# Substitutions in a nanobody against a RapZ C-terminal domain-containing protein

The target is a RapZ C-terminal domain-containing protein from Corynebacterium.

Target sequence: MITIISIGKKYDQPQPCDIHLDATEWPTPPPGHRKADGRHPAIQTSVLTRNPIIFEHLLLTAQFAQRLAQEQDQVTVVIECSEGIHRSVAGAEALLAYVTELGEEATVFHRDLGRRSA

Starting nanobody, numbered sequentially along the chain: QVQLQESGGGLVQAGGSLRLSCAASGNIDNIITMGWYRQAPGKEREFVASILTSGGPRYADSVKGRFTISRDNAKNTVYLQMNSLKPEDTAVYYCAVLKRLRGESSSVKRYWGQGTQVTVSS

Folding the sequences together gives this model.
Amino acid sequence: MITIISIGKKYDQPQPCDIHLDATEWPTPPPGHRKADGRHPAIQTSVLTRNPIIFEHLLLTAQFAQRLAQEQDQVTVVIECSEGIHRSVAGAEALLAYVTELGEEATVFHRDLGRRSA
Amino acid sequence: QVQLQESGGGLVQAGGSLRLSCAASGNIDNIITMGWYRQAPGKEREFVASILTSGGPRYADSVKGRFTISRDNAKNTVYLQMNSLKPEDTAVYYCAVLKRLRGESSSVKRYWGQGTQVTVSS
């Protein structure tokens, strides 16, 4: 079982995890899109496609998580950006897709989506 | 539910090219990937290529550099351009989509097309 958790540095510290991915330097979505969150396809596209290394990084992370899942029953992956709304959420959704296609059972939890400022 | 319509299979000589298409219709909400698997007679179904809705193509090692996956989001259609075909590529090719199911803990389900035969002769 692979558990993927998106978080914001703005809030609580990362929980203990096997793999930590820092998405803080990833491209931010344009100002006109920021009312949506990283589950929205337009946000995912704007964040994930502007630097081709991001998809490669996510796929390598998924493969490492799969390898760890052969050694232990639970694998926890934390992905982090500044606010935990856009970049880390978009990355976690892509990571869920990749680990599932690799044949692993996985869940995703977006820790800080409900904590967005009004 | 989601419906998948494949096309573009056929018979081709080694070194030739084919282009597969798969159009998704019906319940297309929450599709996260579209892609292709293949199954040769007497073998298990194997991954060929996939692409997320957001981009990020992924390939099996045996097809890298020869096959290219692409997606037309407006048509909910995925394409597989197969170049430099080899007899080993002979298989039934299945379109696959991965959809996120509703719920607090997200789970995913894979859906399959009917398959299209690709035969590569020497």
């Amino acid at each position: 079982m692979i558990t993927i958790i998106s978080i914001g540095k703005k809030y609580d510290q990362p929980q203990p995890c096997d793999i930590h991915l820092d998405a803080t330097e990833w491209p931010t979505p344009p100002p006109g899109h920021r009312k949506a969150d990283g589950r929205h396809p337009a946000i995912q596209t704007s964040v994930l496609t502007r630097n081709p290394i991001i998809f490669e990084h996510l796929l390598l992370t998924a493969q490492f998580a799969q390898r760890l899942a052969q050694e232990q029953d639970q694998v926890t992956v934390v992905i982090e950006c500044s606010e935990g709304i856009h970049r880390s959420v978009a990355g976690a959704e892509a990571l869920l897709a990749y680990v599932t296609e690799l044949g692993e059972e996985a869940t995703v939890f977006h820790r800080d989506l409900g904590r967005r400022s009004a | 539910q989601v419906q998948l319509q494949e096309s573009g299979g056929g018979l081709v000589q080694a070194g030739g090219s084919l282009r597969l298409s798969c159009a998704a219709s019906g319940n297309i909400d929450n599709i996260i990937t579209m892609g292709w698997y293949r199954q040769a007679p007497g073998k298990e179904r194997e991954f060929v290529a996939s692409i997320l809705t957001s981009g990020g193509p992924r390939y099996a090692d045996s097809v890298k550099g020869r096959f290219t996956i692409s997606r037309d989001n407006a048509k909910n259609t995925v394409y597989l351009q197969m170049n430099s075909l080899k007899p080993e590529d002979t298989a039934v090719y299945y379109c696959a989509v991965l959809k996120r199911l509703r719920g607090e803990s997200s789970s995913v389900k894979r859906y399959w097309g009917q398959g299209t035969q690709v035969t590569v002769s020497s």

All complexes here are models, and all binding outcomes are predicted from them rather than measured.

## Design 1: G55→A and R100→K

In the starting binder, the first incumbent, G55 in CDR2 grazes target F55, and R100 in CDR3 forms a salt bridge with target E93. With both replaced, predicted affinity is far lower. K100 keeps the bridge and A55 rests against target L48 and F55, so the contacts do not explain the drop.

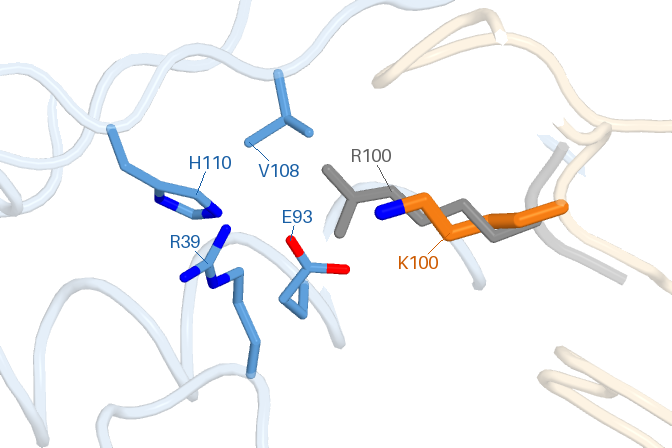
R100→K, with the old side chain gray, the new one orange, and target R39, E93, V108 and H110 blue. Each close-up shows one of several predicted models, with close polar atoms joined by dashes; only those that persist from model to model count as bonds in the text.

## Design 2: T33→P and G55→M

Binder T33 in CDR1 lies against target E101 and hydrogen-bonds to it, while G55 sits near target F55. Predicted affinity is much lower for this pair. No reliable pose emerges. Proline lacks threonine's hydroxyl and constrains the backbone, but either substitution could be responsible.

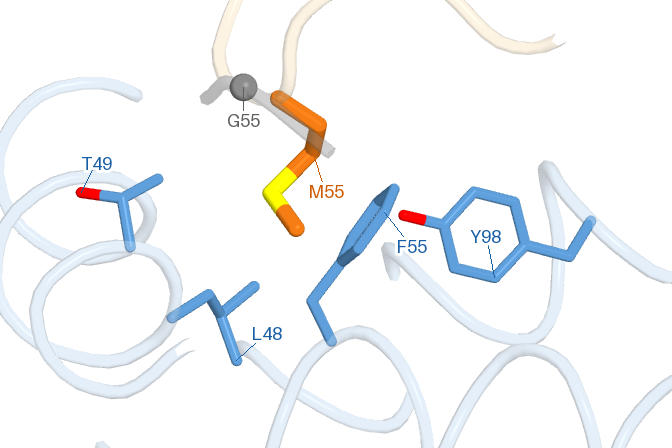
G55→M with target L48, T49, F55 and Y98.

## Design 3: S54→E and G55→V

Binder S54 contacts target Q44, and its neighbor G55 brushes target F55. Replacing them lowers predicted affinity. V55 meets target T49 and F55, but E54 finds no stable partner. Binder L52 leaves target A97, and binder R100 approaches the similarly charged target R39, suggesting an unfavorable shift in seating.

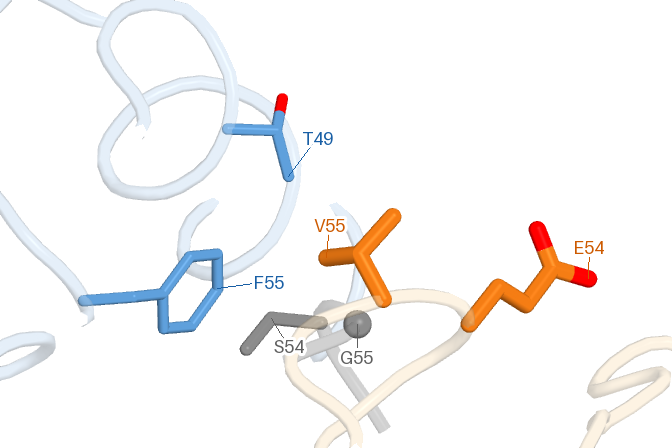
S54→E and G55→V with target T49 and F55, the old binder superimposed on the new pose.

## Design 4: S106→D

S106 in CDR3 lightly touches target L96, A106, T107 and V108. With aspartate, predicted affinity is essentially unchanged, and the incumbent stays. D106 only skims target T107 and V108, so its charge probably has little to engage.

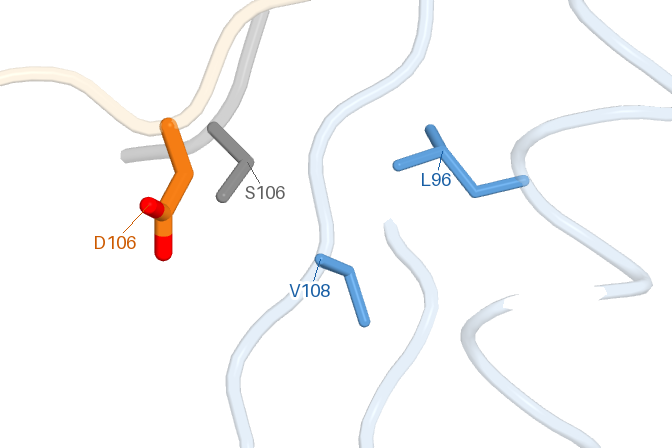
S106→D with target L96 and V108.

## Design 5: T33→R

Arginine replaces binder T33, a hydrogen-bond partner of target E101. Predicted affinity is far lower, and the binder cannot be placed with confidence. Although a positive charge might seem suited to glutamate, the site probably lacks room for so long a side chain.

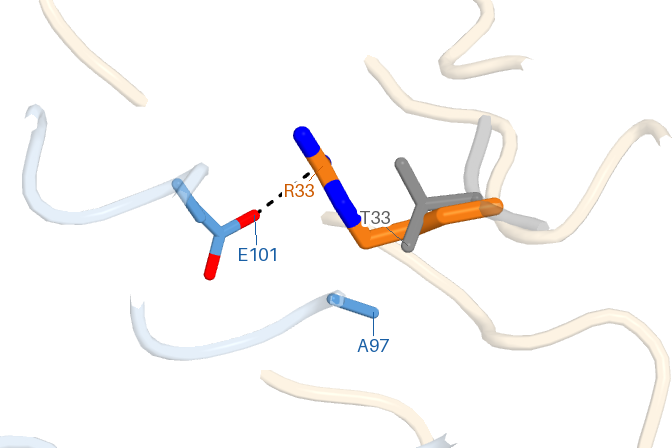
T33→R with target A97 and E101.

## Design 6: T33→Y and R110→F

Binder T33 hydrogen-bonds to target E101, and R110 in CDR3 to the backbone of target T100. Aromatic rings at both positions give much lower predicted affinity. The pose is uncertain. Crowding at position 33 would agree with design 5, though the two effects cannot be separated.

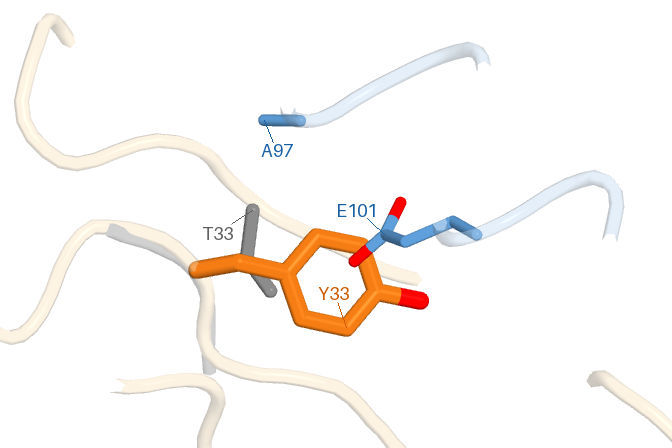
T33→Y with target A97 and E101, the variant superimposed on the incumbent's pose.

## Design 7: L52→F and R100→S

L52 in CDR2 lies against the helical target residues A94, A97 and Y98, while binder R100 pairs with target E93. Predicted affinity is lower for this design. F52 keeps leucine's contacts and adds target F55, but S100 scarcely reaches E93. The lost salt bridge may outweigh the added packing.

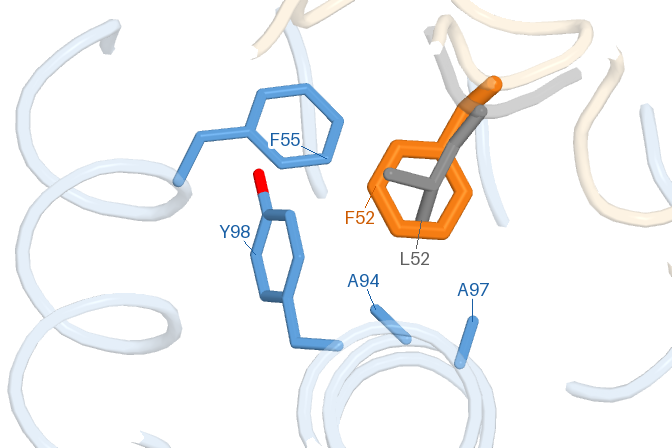
L52→F with target F55, A94, A97 and Y98.

## Design 8: G55→F and G56→P

Binder G55 grazes target F55, and G56 makes a backbone hydrogen bond to target Y98. Without these glycines, predicted affinity is far lower. The new phenylalanine contacts target Q44, L48 and A94, and the proline meets target F55. However, binder I32 loses target A97, and L52 loses target A94. The loop may need backbone angles that glycine adopts most easily.

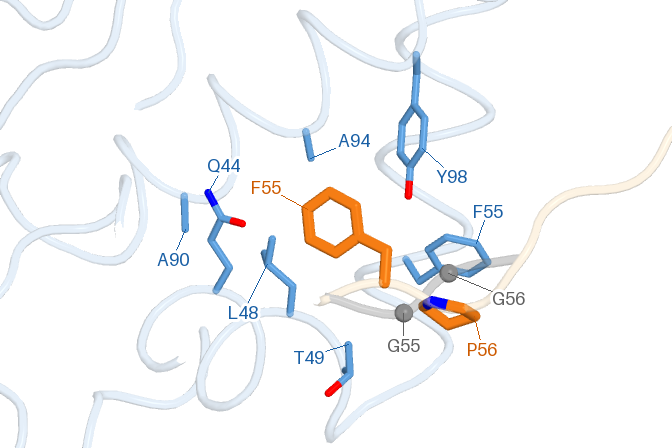
G55→F and G56→P with target residues including Q44, L48, F55, A94 and Y98.

## Design 9: S54→L and G55→R

Longer side chains replace binder S54, which rests on target Q44, and G55, which borders target F55. The result is much lower predicted affinity. With no dependable pose, poor tolerance for bulk in this loop is only a possible explanation.

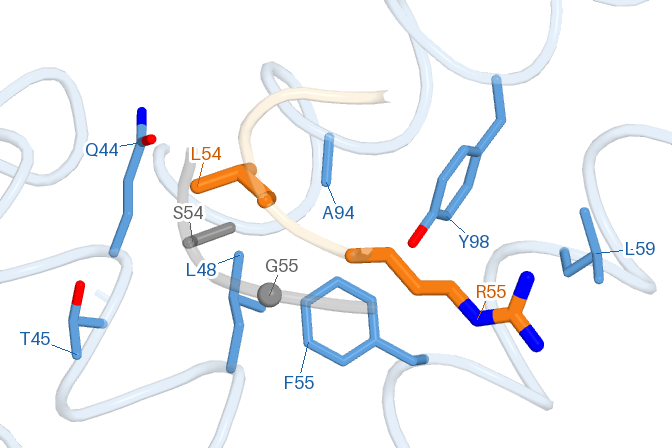
S54→L and G55→R with target residues including Q44, T45, L48 and F55.

## Design 10: S54→E and G56→I

In the incumbent, S54 touches target Q44, and the G56 backbone bonds to target Y98. Predicted affinity is far lower after substitution. The model yields no trustworthy contacts, but branched isoleucine may restrict a loop that relies on glycine.

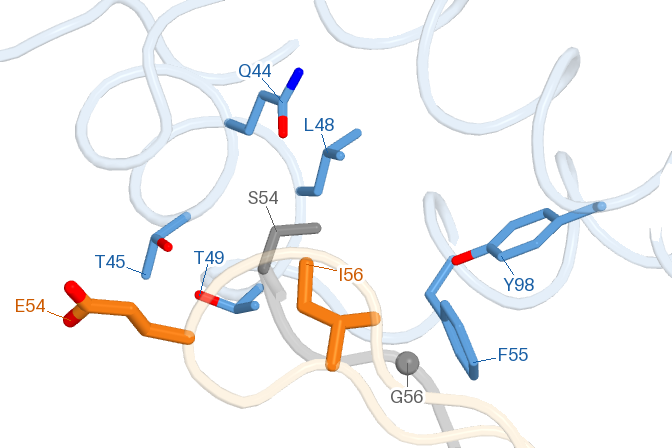
S54→E and G56→I with target residues including Q44, F55 and Y98.

## Design 11: S54→W and G55→L

Large hydrophobic residues replace binder S54 and G55, beside target Q44 and F55 respectively. They leave predicted affinity much lower. L55 reaches target L48, while W54 merely brushes target P41 and T45. Binder T33 loses its hold on target E101, L52 leaves target A97, and R100 nears the positive target R39. The new packing seems to displace more valuable interactions.

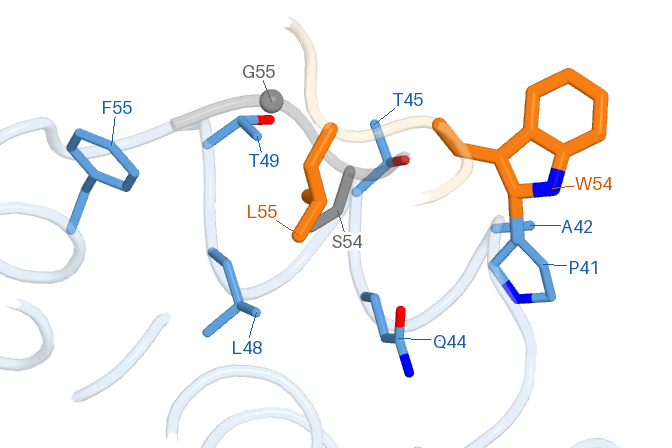
S54→W and G55→L with target residues including P41, T45, L48 and F55.

## Design 12: T33→I and G55→V

Binder T33 hydrogen-bonds to target E101, whereas G55 makes only glancing contact with target F55. Predicted affinity is lower with this pair. I33 packs against target A97, Y98 and E101, and V55 against target L48, T49 and F55. These gains apparently cannot offset the missing hydrogen bond and the separation of binder L52 from target A94 and A97.

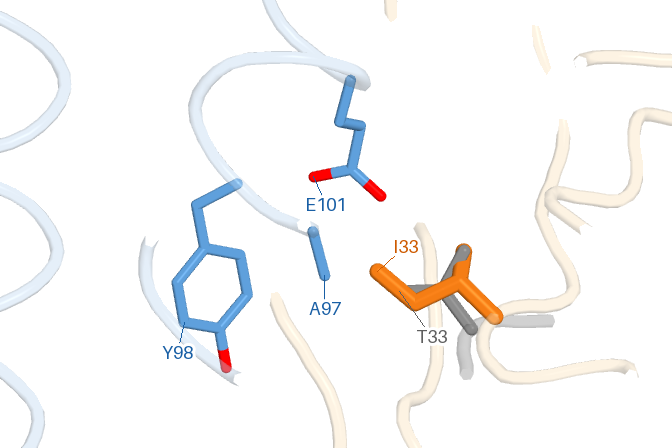
T33→I with target A97, Y98 and E101.

## Design 13: L52→F and V108→R

Binder L52 contacts target A94, A97 and Y98, and binder V108 in CDR3 sits against target L96 and T100. Together the substitutions give far lower predicted affinity. No pose is convincing. Arginine may be too large and charged for valine's site, although F52 could share the blame.

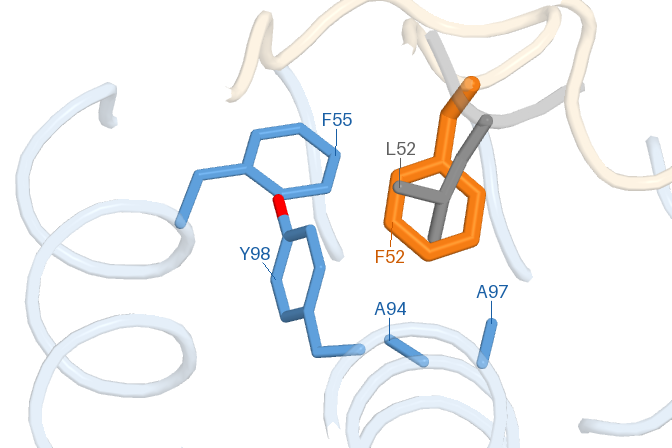
L52→F with target F55, A94, A97 and Y98.

## Design 14: I32→Q

I32 in CDR1 rests against target A97. With glutamine, predicted affinity is higher, and this design becomes the incumbent. Q32 only grazes target E93 and A97. Elsewhere, binder L52 trades target A97 for F55, L98 gains target A97, and R100 gains target L96. The benefit may come from this resettling, or from placing a polar group near the target's E93.

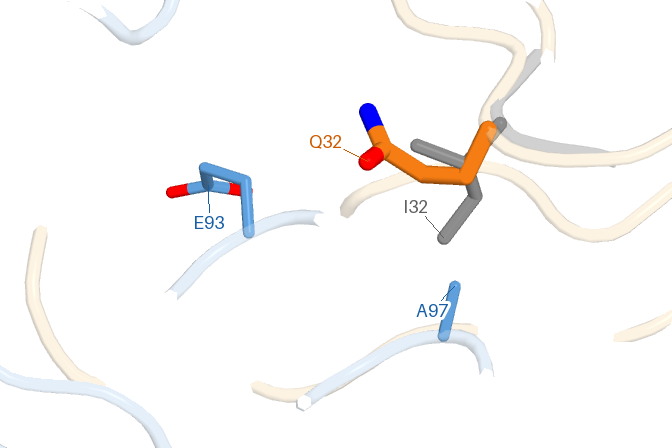
I32→Q with target E93 and A97.

## Design 15: S106→A and V108→A

Binder S106 skims target L96, T107 and V108, while the binder's own V108 contacts target L96 and T100. Predicted affinity is higher, and both alanines join Q32 in the incumbent.

Binder A106 forms a backbone-to-backbone hydrogen bond with V108 in a target strand, and A108 keeps valine's partners. Binder Q32 now hydrogen-bonds to the side chain and backbone of target E93 and packs against target A97. Binder G56 loses its bond to target Y98, and R100 leaves target L96. Smaller side chains may let CDR3 approach the strand, but neither substitution can be credited alone.

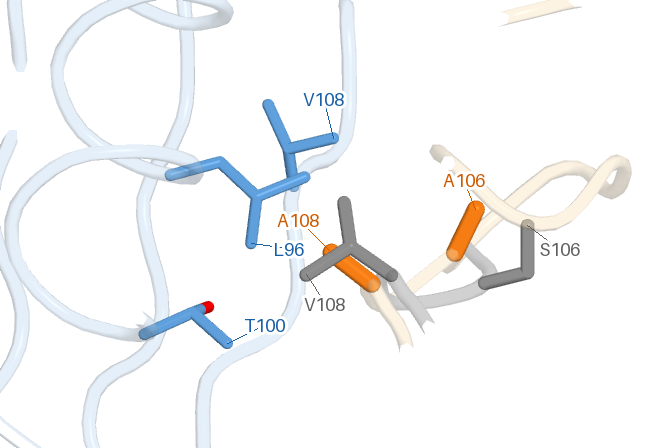
S106→A and V108→A with target L96, T100 and V108.

## Design 16: L98→V and S105→V

In CDR3, L98 contacts target A97 and T100, and S105 lightly touches target T107, V108 and F109. The two valines give higher predicted affinity and are carried into the incumbent.

V98 lies against target T100 and E101, and V105 against target T107 and F109. Framework Y37 gains a hydrogen bond to the target E101 backbone, while binder R110 loses its bond to target T100. Valine favors an extended backbone and offers a nonpolar surface, which plausibly suits position 105 beside the strand, though the gain belongs to the pair.

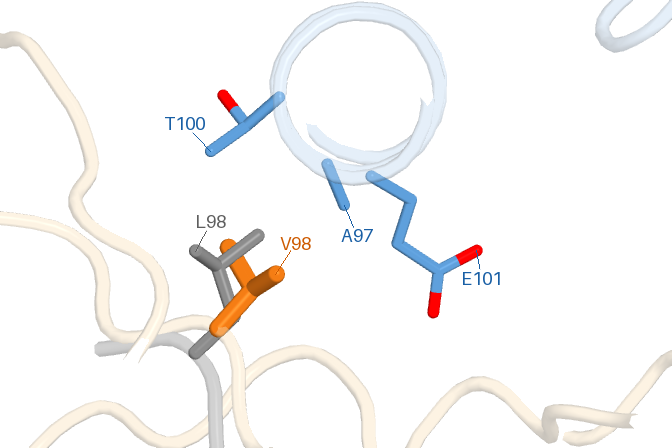
L98→V with target A97, T100 and E101.

## Design 17: T53→V

T53 in CDR2 brushes target P41 and T45. Valine leaves predicted affinity about level and is not adopted. V53 packs against target P41, but binder Q32 loses its bonds to target E93 and its packing with A97. These effects may cancel.

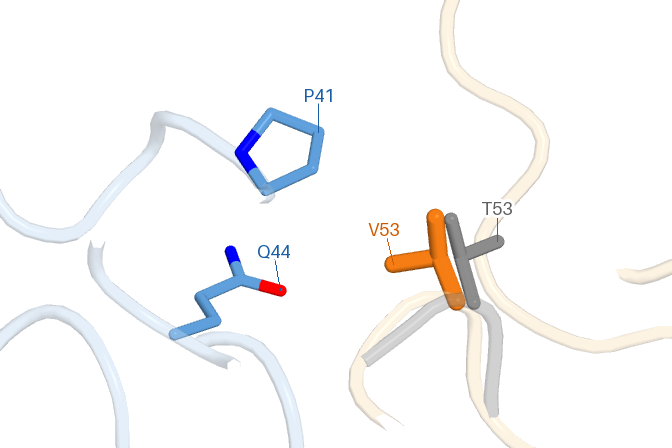
T53→V with target P41 and Q44.

## Design 18: S50→N and L52→W

Binder S50 hydrogen-bonds to target E101, and L52 now lies against target F55 and Y98. Predicted affinity is much lower, so the incumbent stands. N50 keeps the bond, but W52 contacts target Q44, A94 and A97 instead, and binder Q32 loses its bond to the target E93 backbone. Tryptophan may be too large for leucine's place beside the aromatic rings.

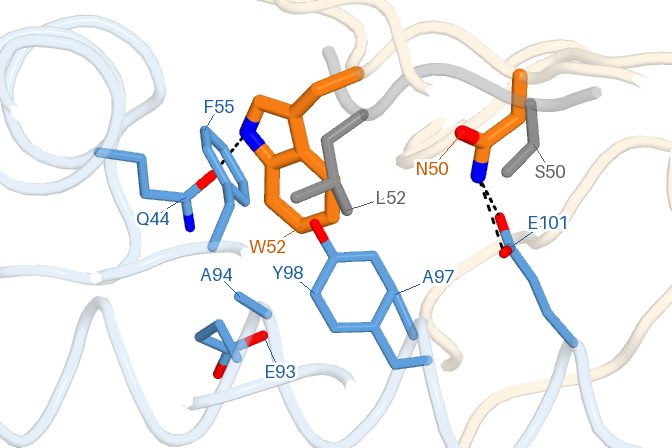
S50→N and L52→W with target residues including Q44, F55, A94, Y98 and E101.

## The final design

The best design overall is design 16, carrying I32→Q, L98→V, S105→V, S106→A and V108→A. Its predicted affinity is far higher than that of the start, and its interface is modeled with confidence.

Final sequence: QVQLQESGGGLVQAGGSLRLSCAASGNIDNIQTMGWYRQAPGKEREFVASILTSGGPRYADSVKGRFTISRDNAKNTVYLQMNSLKPEDTAVYYCAVVKRLRGEVASAKRYWGQGTQVTVSS

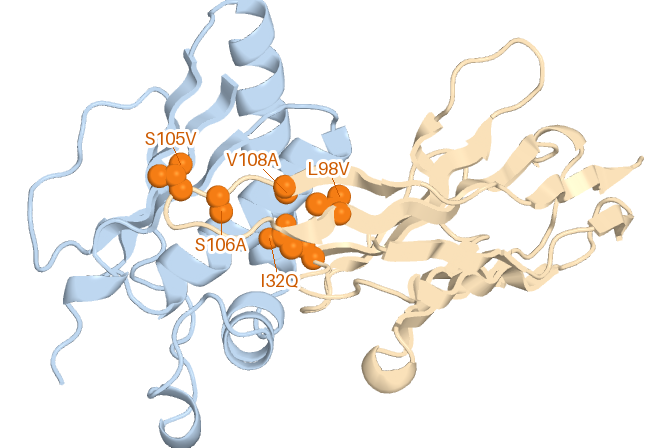
The final complex, with the target pale blue, the binder pale orange, and side chains that differ from the start as orange spheres.

## What this target wants from a binder

The predictions favor polar partners for two glutamates on the target's helical surface. Target E101 takes hydrogen bonds from binder T33 and S50 and a salt bridge from R58, while Y37 and R110 bond to its backbone. Target E93 pairs with the binder's Q32 amide and positively charged R100.

Nearby, the models prefer nonpolar side chains of modest size: binder L52 against target F55 and Y98, V98 against target T100 and E101, and A108 against target L96 and T100. Along the target strand, binder V105 covers T107 and F109, and binder A106 supplies a backbone hydrogen bond.

The predictions argue against replacing binder T33 or the glycines at 55 and 56, and against aromatic rings at 52, bulk at 54 or arginine at 108. Apart from T33→R, these warnings rest on paired substitutions. Extra packing in CDR2 never brings higher predicted affinity when it comes from a larger side chain, so the favored binder keeps that loop compact.